Student: A tyrosine near the target's C-terminus has the antibody's heavy chain gathered around it. What else is at this site?

The target, an Imm33-like domain-containing protein from Gammaproteobacteria: MQNADRSLPSAQQKQTCDKHQLTPHPPEEMVAIALDTLQNSPIYGTRISLPENGTISWFIHCGEHSAESGFYQALHTHHLAETLPEVVPYLFLPEGTKFIIDRTGYEDIWTYETE

The starting Fv, numbered sequentially along each chain: VH: EVQLVQSGAEVKKPGASVKVSCKASGYTFTSHDMYWVRQAPGQGLEWIGEIIVFLGITNFNEKFKSRATLTVDTSTSTAYLELSSLRSEDTAVYYCARFPLAPYWGQGTLVTVSS VL: DIQMTQSPSSLSASVGDRVTITCKASQNVLKRLAWFQQKPGKAPKGLIYSASYLQSGVPSRFSGSGSGTDFTLTISSLQPEDFATYYCQQRKRSPVTFGQGTKVEIK

The predicted pose of the binder on its target:
């Protein structure tokens, strides 16, 4: 059942939202991800409120950020399971959420936007 | 070494605006967010707002939302707070502070509002 | 808004004493709590972040504990340079809020 119901979180995605007392919100089809950074730590995610004509809310990079043009690439959200599986549990965190995680179990999740 | 160096003290009349700068060094400026906090004489700390540096997205305490503007210049690693329609109760020391993870604070900028 | 309440509002202690300051959040902030030290006329200085992580350069006599709504800053052996006001801060939800502060005086 590939992508058939992106509106429903997995058990792990729901557990992540519940642990942080946040209502699950389905991700868009695409994320912005810095593909050249995937080997670095920690892993950062920022979910913005979609702009009026926007199709991407998630911005993901690893290690240091760069302001260089082309730092982020668009990736189908479904491909994250192969590309950066560590972020998959967090994809249903709502707009206005940030996370920092690493591969040793560190986890820091907060909201920066009032509802 | 992380350093946040703020602009000098200001004296303003009621109704004026003030712009405080905060120059960052010792870390990748776009990897962290900038908070602005103030402290009136003899009082506690009051959060004004934040800017997500790499996106330029701001979030404000409702108390300040109509009068405060937060911006960044990534080419100079400098954050700015502008506060308009000043009143005597805006007399305070204004701080920038880097988040998340270990917080680092600027030295503060005294803004005095008097007739 | 999440209210942060510190106890006590002030205290006096002797050098070598164990000092404990508490911070209570009106809502669950998980571990999104920081502790700051502020000396008169100076900027706040970070001590503890994420409830229990000691900031680099901070003496090991400082420690933080807690999760959820109840948090503690402990100074295991008070030193003369620890005279200051201490603040807690939550960053779990906007707006970011601070405790009212705890003034520590050395006898």
């Amino acid at each position: 059942m590939q992508n058939a119901d992106r509106s429903l979180p997995s058990a792990q995605q729901k557990q992540t939202c519940d642990k942080h007392q946040l209502t699950p919100h389905p991700p868009e089809e695409m994320v912005a991800i810095a593909l050249d950074t995937l080997q670095n730590s920690p892993i950062y995610g920022t979910r913005i409120s979609l702009p009026e004509n926007g199709t991407i809310s998630w911005f993901i990079h690893c290690g240091e950020h760069s302001a260089e043009s082309g730092f982020y690439q668009a990736l189908h959200t479904h491909h994250l399971a192969e590309t950066l599986p560590e972020v998959v549990p967090y994809l249903f965190l709502p707009e206005g959420t940030k996370f920092i995680i690493d591969r040793t179990g560190y986890e820091d999740i907060w909201t920066y936007e009032t509802e | 070494e992380v350093q946040l160096v703020q602009s000098g003290a200001e004296v303003k009349k009621p109704g004026a605006s003030v712009k405080v700068s905060c120059k960052a060094s010792g870390y990748t400026f776009t990897s962290h967010d900038m908070y602005w906090v103030r402290q009136a004489p003899g009082q506690g700390l009051e959060w004004i707002g934040e800017i997500i540096v790499f996106l330029g997205i701001t979030n404000f305490n409702e108390k300040f939302k109509s009068r405060a503007t937060l911006t960044v210049d990534t080419s100079t690693s400098t954050a700015y707070l502008e506060l308009s329609s000043l009143r005597s109760e805006d007399t305070a020391v204004y701080y920038c502070a880097r988040f998340p993870l270990a917080p680092y604070w600027g030295q503060g900028t005294l803004v005095t509002v008097s007739s | 808004d999440i209210q942060m309440t510190q106890s006590p509002s002030s205290l006096s202690a002797s050098v070598g004493d164990r000092v404990t300051i508490t911070c209570k959040a009106s809502q669950n902030v998980l571990k999104r709590l920081a502790w700051f030290q502020q000396k008169p006329g100076k900027a706040p200085k970070g001590l503890i972040y994420s409830a229990s992580y000691l900031q680099s350069g901070v003496p090991s006599r400082f420690s933080g504990s807690g999760s959820g709504t109840d948090f503690t800053l402990t100074i295991s052996s008070l030193q003369p340079e620890d005279f200051a006001t201490y603040y807690c801060q939550q960053r779990k939800r906007s707006p970011v809020t601070f405790g009212q502060g705890t003034k520590v005086e050395i006898k």

Tutor: That is target Y112, flanked by heavy I52 and N59. Heavy F54 rests against target F59, H65 and Y72, and heavy CDR-H3 covers target I100, Y106 and W110. Salt bridges join heavy D33 to target K98 and light R32 to target D108. Nothing here is measured in a lab: structures and effects alike are computed.

Student: The starting Fv is our working design, then. Heavy I57T/N59H: keep or toss, going by predicted binding?

Tutor: Toss; predicted binding worsens sharply. Heavy I57 lies against target I48, while heavy N59 touches target Y112 and hydrogen-bonds to its backbone. The candidate has no reliable modelled arrangement, so its contacts are unknown, and either mutation could be responsible.

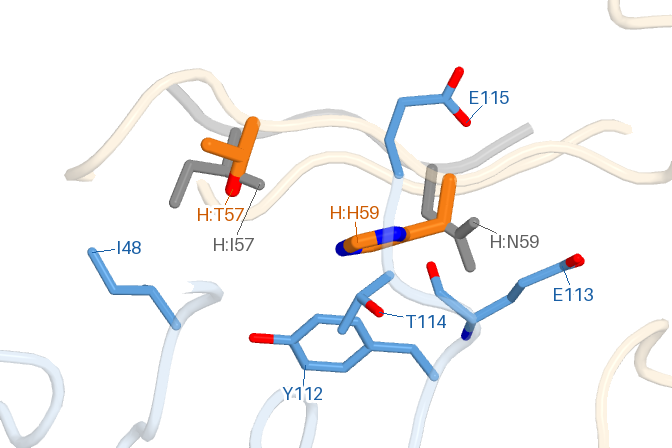
Heavy I57T/N59H near target I48 and Y112, with old side chains gray, new ones orange and target residues blue. The close-ups each come from a single predicted structure, whose polar contacts are dashed; the text goes by what most predictions agree on, which may be fewer bonds.

Student: Which direction does predicted binding move with heavy N59W alone?

Tutor: Downward. Tryptophan touches target Y112 and E113 but gives up the backbone hydrogen bond, and light R32 sits less closely against target D108. A small, well-placed amide seems to serve this spot better than a broad ring.

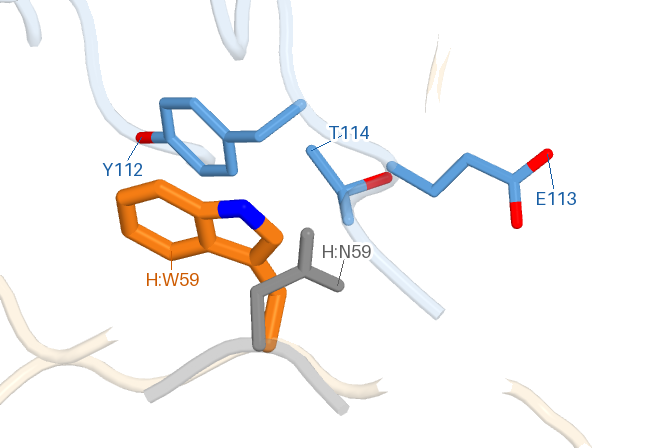
Heavy N59W beside target Y112, E113 and T114.

Student: So if I introduce heavy E50D/L55F, does binding go down?

Tutor: No, it is predicted to hold about steady. Shortening heavy E50 removes a faint contact with target Y112. Heavy L55 touches target F59, and phenylalanine also reaches target T46 and I48. However, heavy F54 trades target F59 for A67, and heavy S31 loses its hydrogen bond to the target H65 backbone. Gains and losses may cancel, and the working design stands.

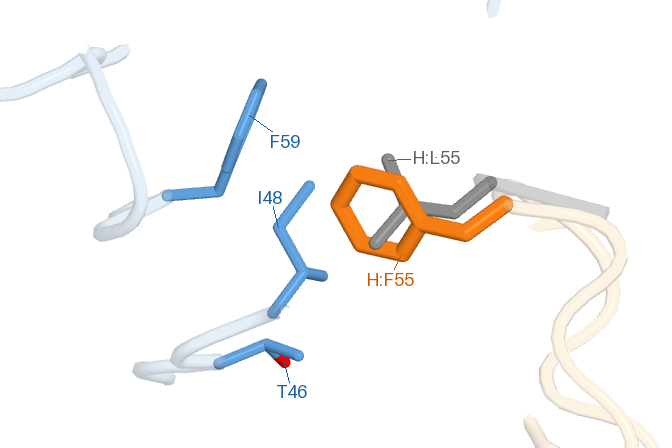
Heavy L55F among target T46, I48 and F59.

Student: Does light Y53R improve complementarity with the target?

Tutor: No, predicted binding is essentially unchanged. This CDR-L2 tyrosine leans on target Y106, and so does the arginine, whose flat guanidinium group can plausibly stand in for a ring. The tyrosine stays.

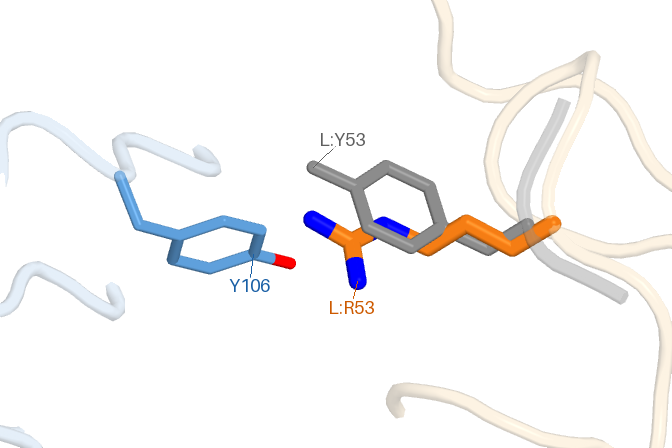
Light Y53R next to target Y106.

Student: Heavy T28S: keep or toss?

Tutor: Either; binding is predicted to be much the same. In CDR-H1, threonine hydrogen-bonds to target E64. Serine still touches E64 but bonds to the target H65 backbone instead, apparently an even exchange for a small hydroxyl side chain. It is not carried forward.

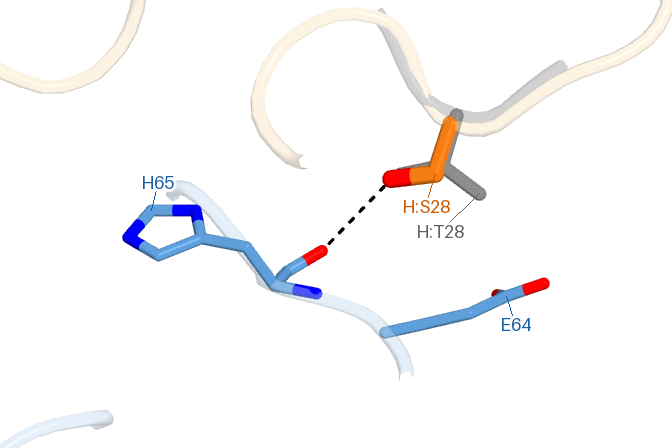
Heavy T28S beside target E64 and H65.

Student: Which way does binding move with heavy P100A?

Tutor: Upward, in the prediction. The CDR-H3 proline sits against target I100 and W110, whereas alanine only grazes I100, and light Y53 loses touch with target Y106. Those contacts do not explain the gain; perhaps the loop settles better without proline's rigid ring. Heavy P100A joins the working design.

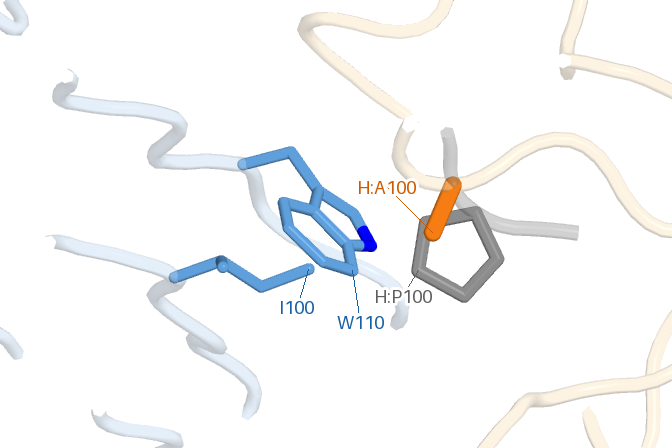
Heavy P100A facing target I100 and W110.

Student: If I now add heavy L55F/light N28S, does binding go down?

Tutor: Yes, it is predicted to drop. Phenylalanine again spreads over target T46, I48 and F59, while heavy F54 again leaves F59 and heavy S31 loses its bond to target H65. Light N28 brushes target Q21, and serine does not hold that contact. Both the accompanying mutation and the background differ from the earlier L55F candidate, so the cause is unsettled.

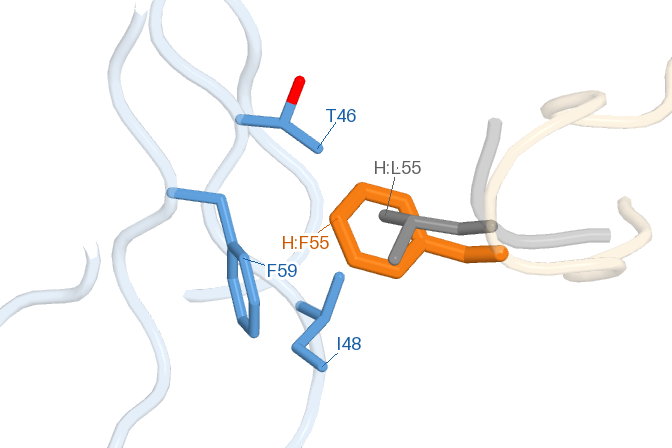
Heavy L55F with target T46, I48 and F59.

Student: Does heavy F54H/light S94T make a better fit?

Tutor: No, predicted binding worsens. Histidine keeps phenylalanine's contacts with target H65 and Y72 and adds a hydrogen bond to Y72, but loses target F59. At light 94, threonine retains serine's contact and backbone bond with target Y112 but lets go of target T114. A polar ring may suit this aromatic patch less well, though neither mutation is isolated.

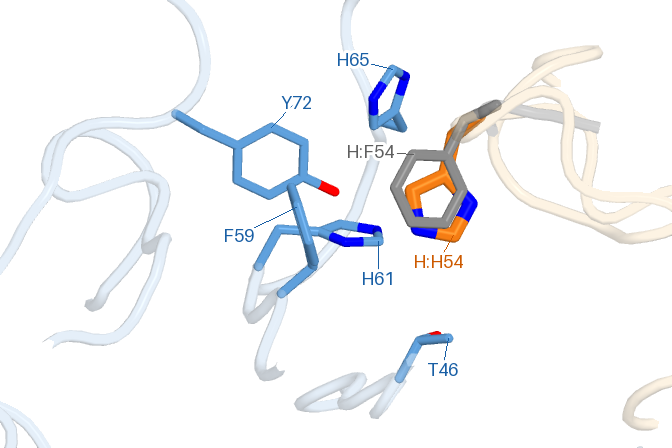
Heavy F54H amid target F59, H65 and Y72.

Student: Heavy L55G/N59F: keep or toss?

Tutor: Toss; predicted binding falls steeply. Glycine removes the side chain touching target F59, and phenylalanine lacks the amide that bonds to the target Y112 backbone. Either could matter, but the modelled complex is too uncertain to show new contacts.

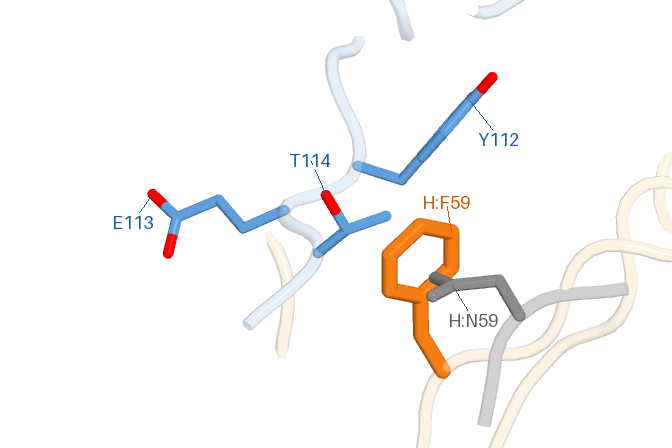
Heavy N59F near target Y112, E113 and T114.

Student: Where does binding go with heavy E50D/L55Y?

Tutor: Far downward, as predicted. Aspartate again misses target Y112. Tyrosine covers target T46, I48 and F59, while heavy F54 loses F59 and light S94 loses its bond to the Y112 backbone. A new salt bridge from light R91 to target D108 does not rescue it. E50D/L55F was neutral, so the added hydroxyl may fit poorly, but that comparison predates heavy P100A.

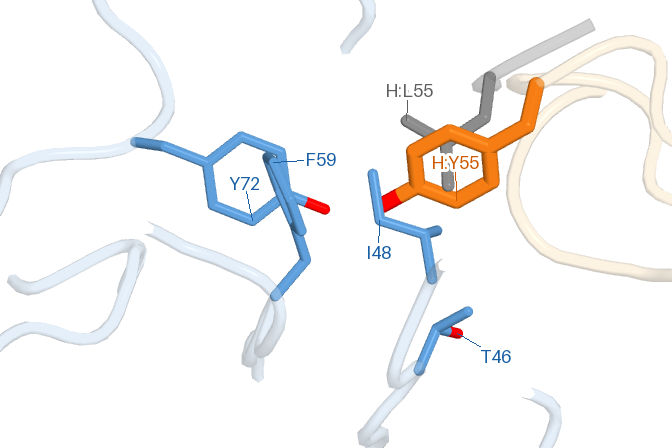
Heavy L55Y among target T46, I48, F59 and Y72.

Student: So if I introduce light K92H, does binding go down?

Tutor: No, it is predicted to rise. The CDR-L3 lysine contributes a backbone-to-backbone hydrogen bond with target T111. Histidine preserves it, settles against target H20 and bonds to the target I109 backbone. Salt bridges also appear from light R32 to target E107 and light R91 to target D108. The compact ring seems to engage both sides of this spot as lysine does not. The working design now carries heavy P100A/light K92H.

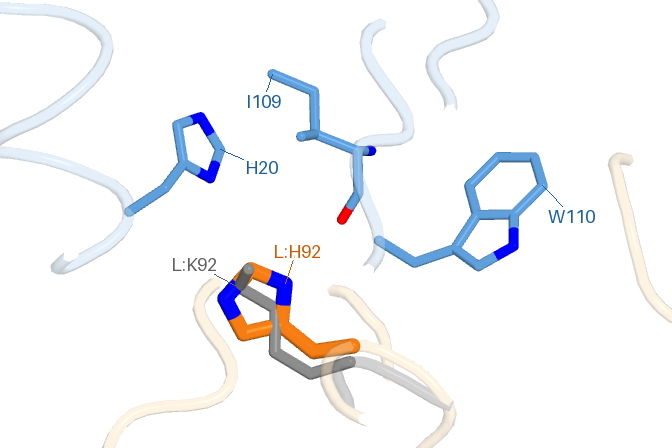
Light K92H beside target H20, I109 and W110.

Student: Does heavy P103Q improve complementarity?

Tutor: No, predicted binding is much worse. Neither residue makes lasting contact with the target, yet light R32 loses its salt bridge to target E107, light S94 loses a bond to target T111, and heavy D33 sits less snugly on target K98. The effect looks indirect: this proline may shape CDR-H3 or how the chains meet.

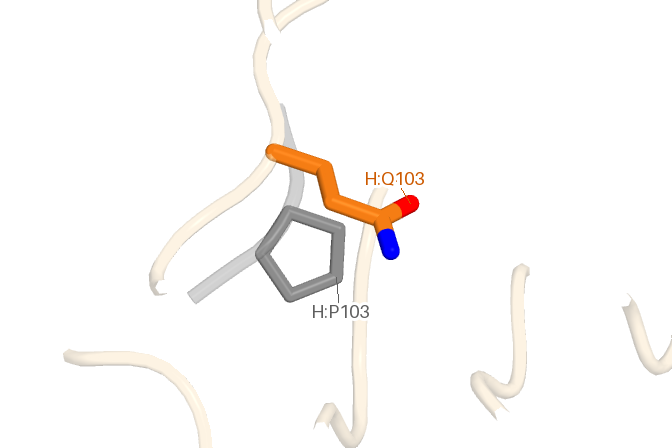
Heavy P103Q, with no target residue close enough to draw.

Student: Light S94R: keep or toss?

Tutor: Toss; the predicted loss is large. Serine's backbone hydrogen-bonds with target T111, and the residue nestles against target Y112 and E113. Arginine gives all that up and lies on target W110, while heavy N59 loses its bond to Y112. The long side chain probably cannot fit where the two backbones approach so closely.

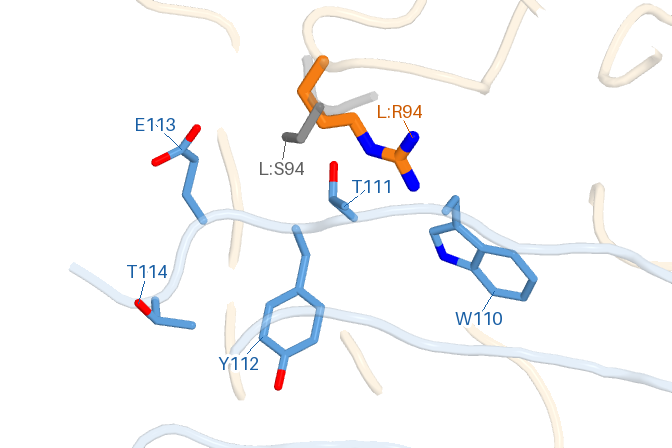
Light S94R along target W110 through T114.

Student: Which direction does binding take with heavy S31L/light R91I?

Tutor: Sharply downward, by prediction. Heavy S31 hydrogen-bonds to target E64 and the H65 backbone, and light R91 pairs with target D108. Hydrophobic side chains can supply neither kind of interaction. No dependable pose emerges, and the two effects cannot be separated.

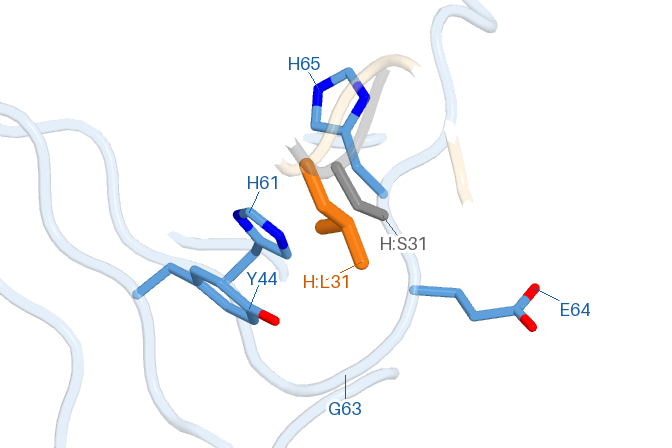
Heavy S31L near target Y44, E64 and H65.

Student: If I introduce light L30S/Y53R, does binding go down?

Tutor: No, the prediction has it going up. In CDR-L1, leucine rests on target K19 and H20, whereas serine hydrogen-bonds to H20. Light Y53 has no lasting contact in the working design, and arginine regains target Y106, although light R32 loses its salt bridge to E107. Y53R alone was neutral, which hints at the serine, but the background has since changed. Both mutations enter the working design.

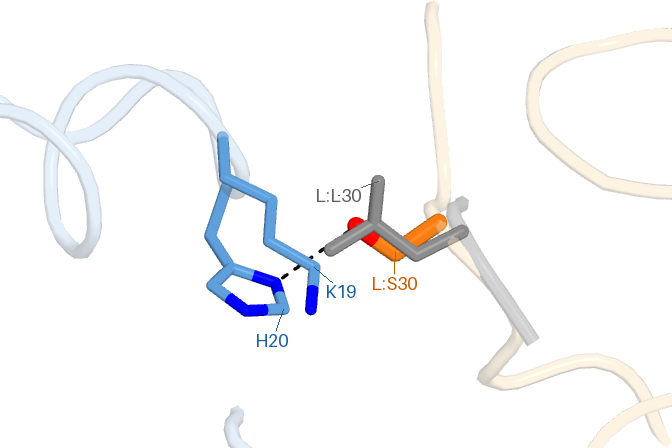
Light L30S beside target K19 and H20.

Student: Does light L33V improve the fit?

Tutor: No, predicted binding is about the same. Neither side chain stays in contact with the target, and this modest hydrophobic swap appears tolerated. The leucine remains.

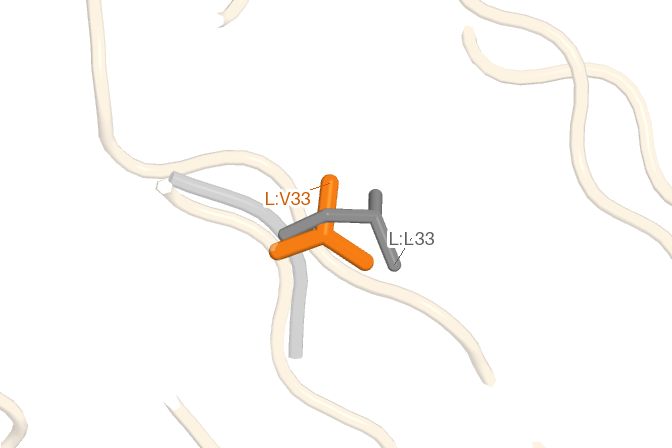
Light L33V, with no target residue near enough to draw.

Student: Which design comes out best overall?

Tutor: The one carrying heavy P100A and light L30S/Y53R/K92H. It has a confidently modelled interface and is predicted to bind far better than the start.

Its sequence: VH: EVQLVQSGAEVKKPGASVKVSCKASGYTFTSHDMYWVRQAPGQGLEWIGEIIVFLGITNFNEKFKSRATLTVDTSTSTAYLELSSLRSEDTAVYYCARFALAPYWGQGTLVTVSS VL: DIQMTQSPSSLSASVGDRVTITCKASQNVSKRLAWFQQKPGKAPKGLIYSASRLQSGVPSRFSGSGSGTDFTLTISSLQPEDFATYYCQQRHRSPVTFGQGTKVEIK

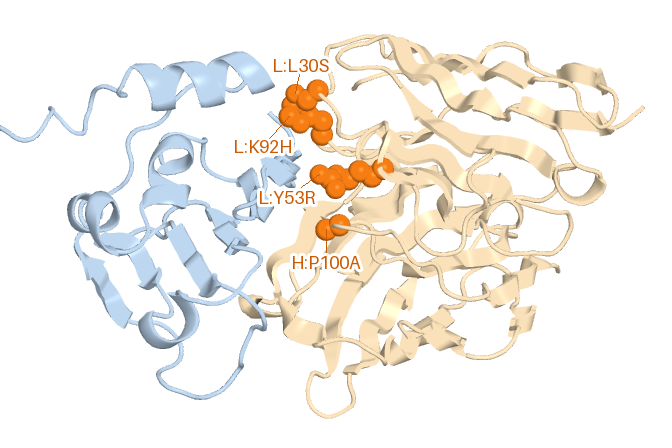
The whole final complex, with the target pale blue, the binder pale orange and the changed side chains as orange spheres.

Student: What does this target want from a binder?

Tutor: The predictions favor a close, polar fit along target I109 to Y112: histidine at light 92, a small serine at light 94 and asparagine at heavy 59, all hydrogen-bonding to the target backbone. Target H20 is well served by that histidine and a serine at light 30.

The patch around target F59 and I48 is best met by heavy F54, L55 and I57, hydrophobic residues whose tested replacements bring no predicted gain. Heavy A100 and L101 cover target W110, I100 and Y106, with alanine preferred to proline at 100. The best design also keeps small hydroxyl residues in CDR-H1 facing target E64 and H65, heavy D33 opposite target K98, and light R32 and R91 opposite target D108.

The predictions argue against a bulky ring at heavy 59, arginine at light 94, and glutamine in place of heavy P103, even though that proline lies off the interface. They also warn, less firmly because the mutations come in pairs, against tyrosine or glycine at heavy 55 and against trading the polar contacts of heavy S31 and light R91 for hydrophobic bulk.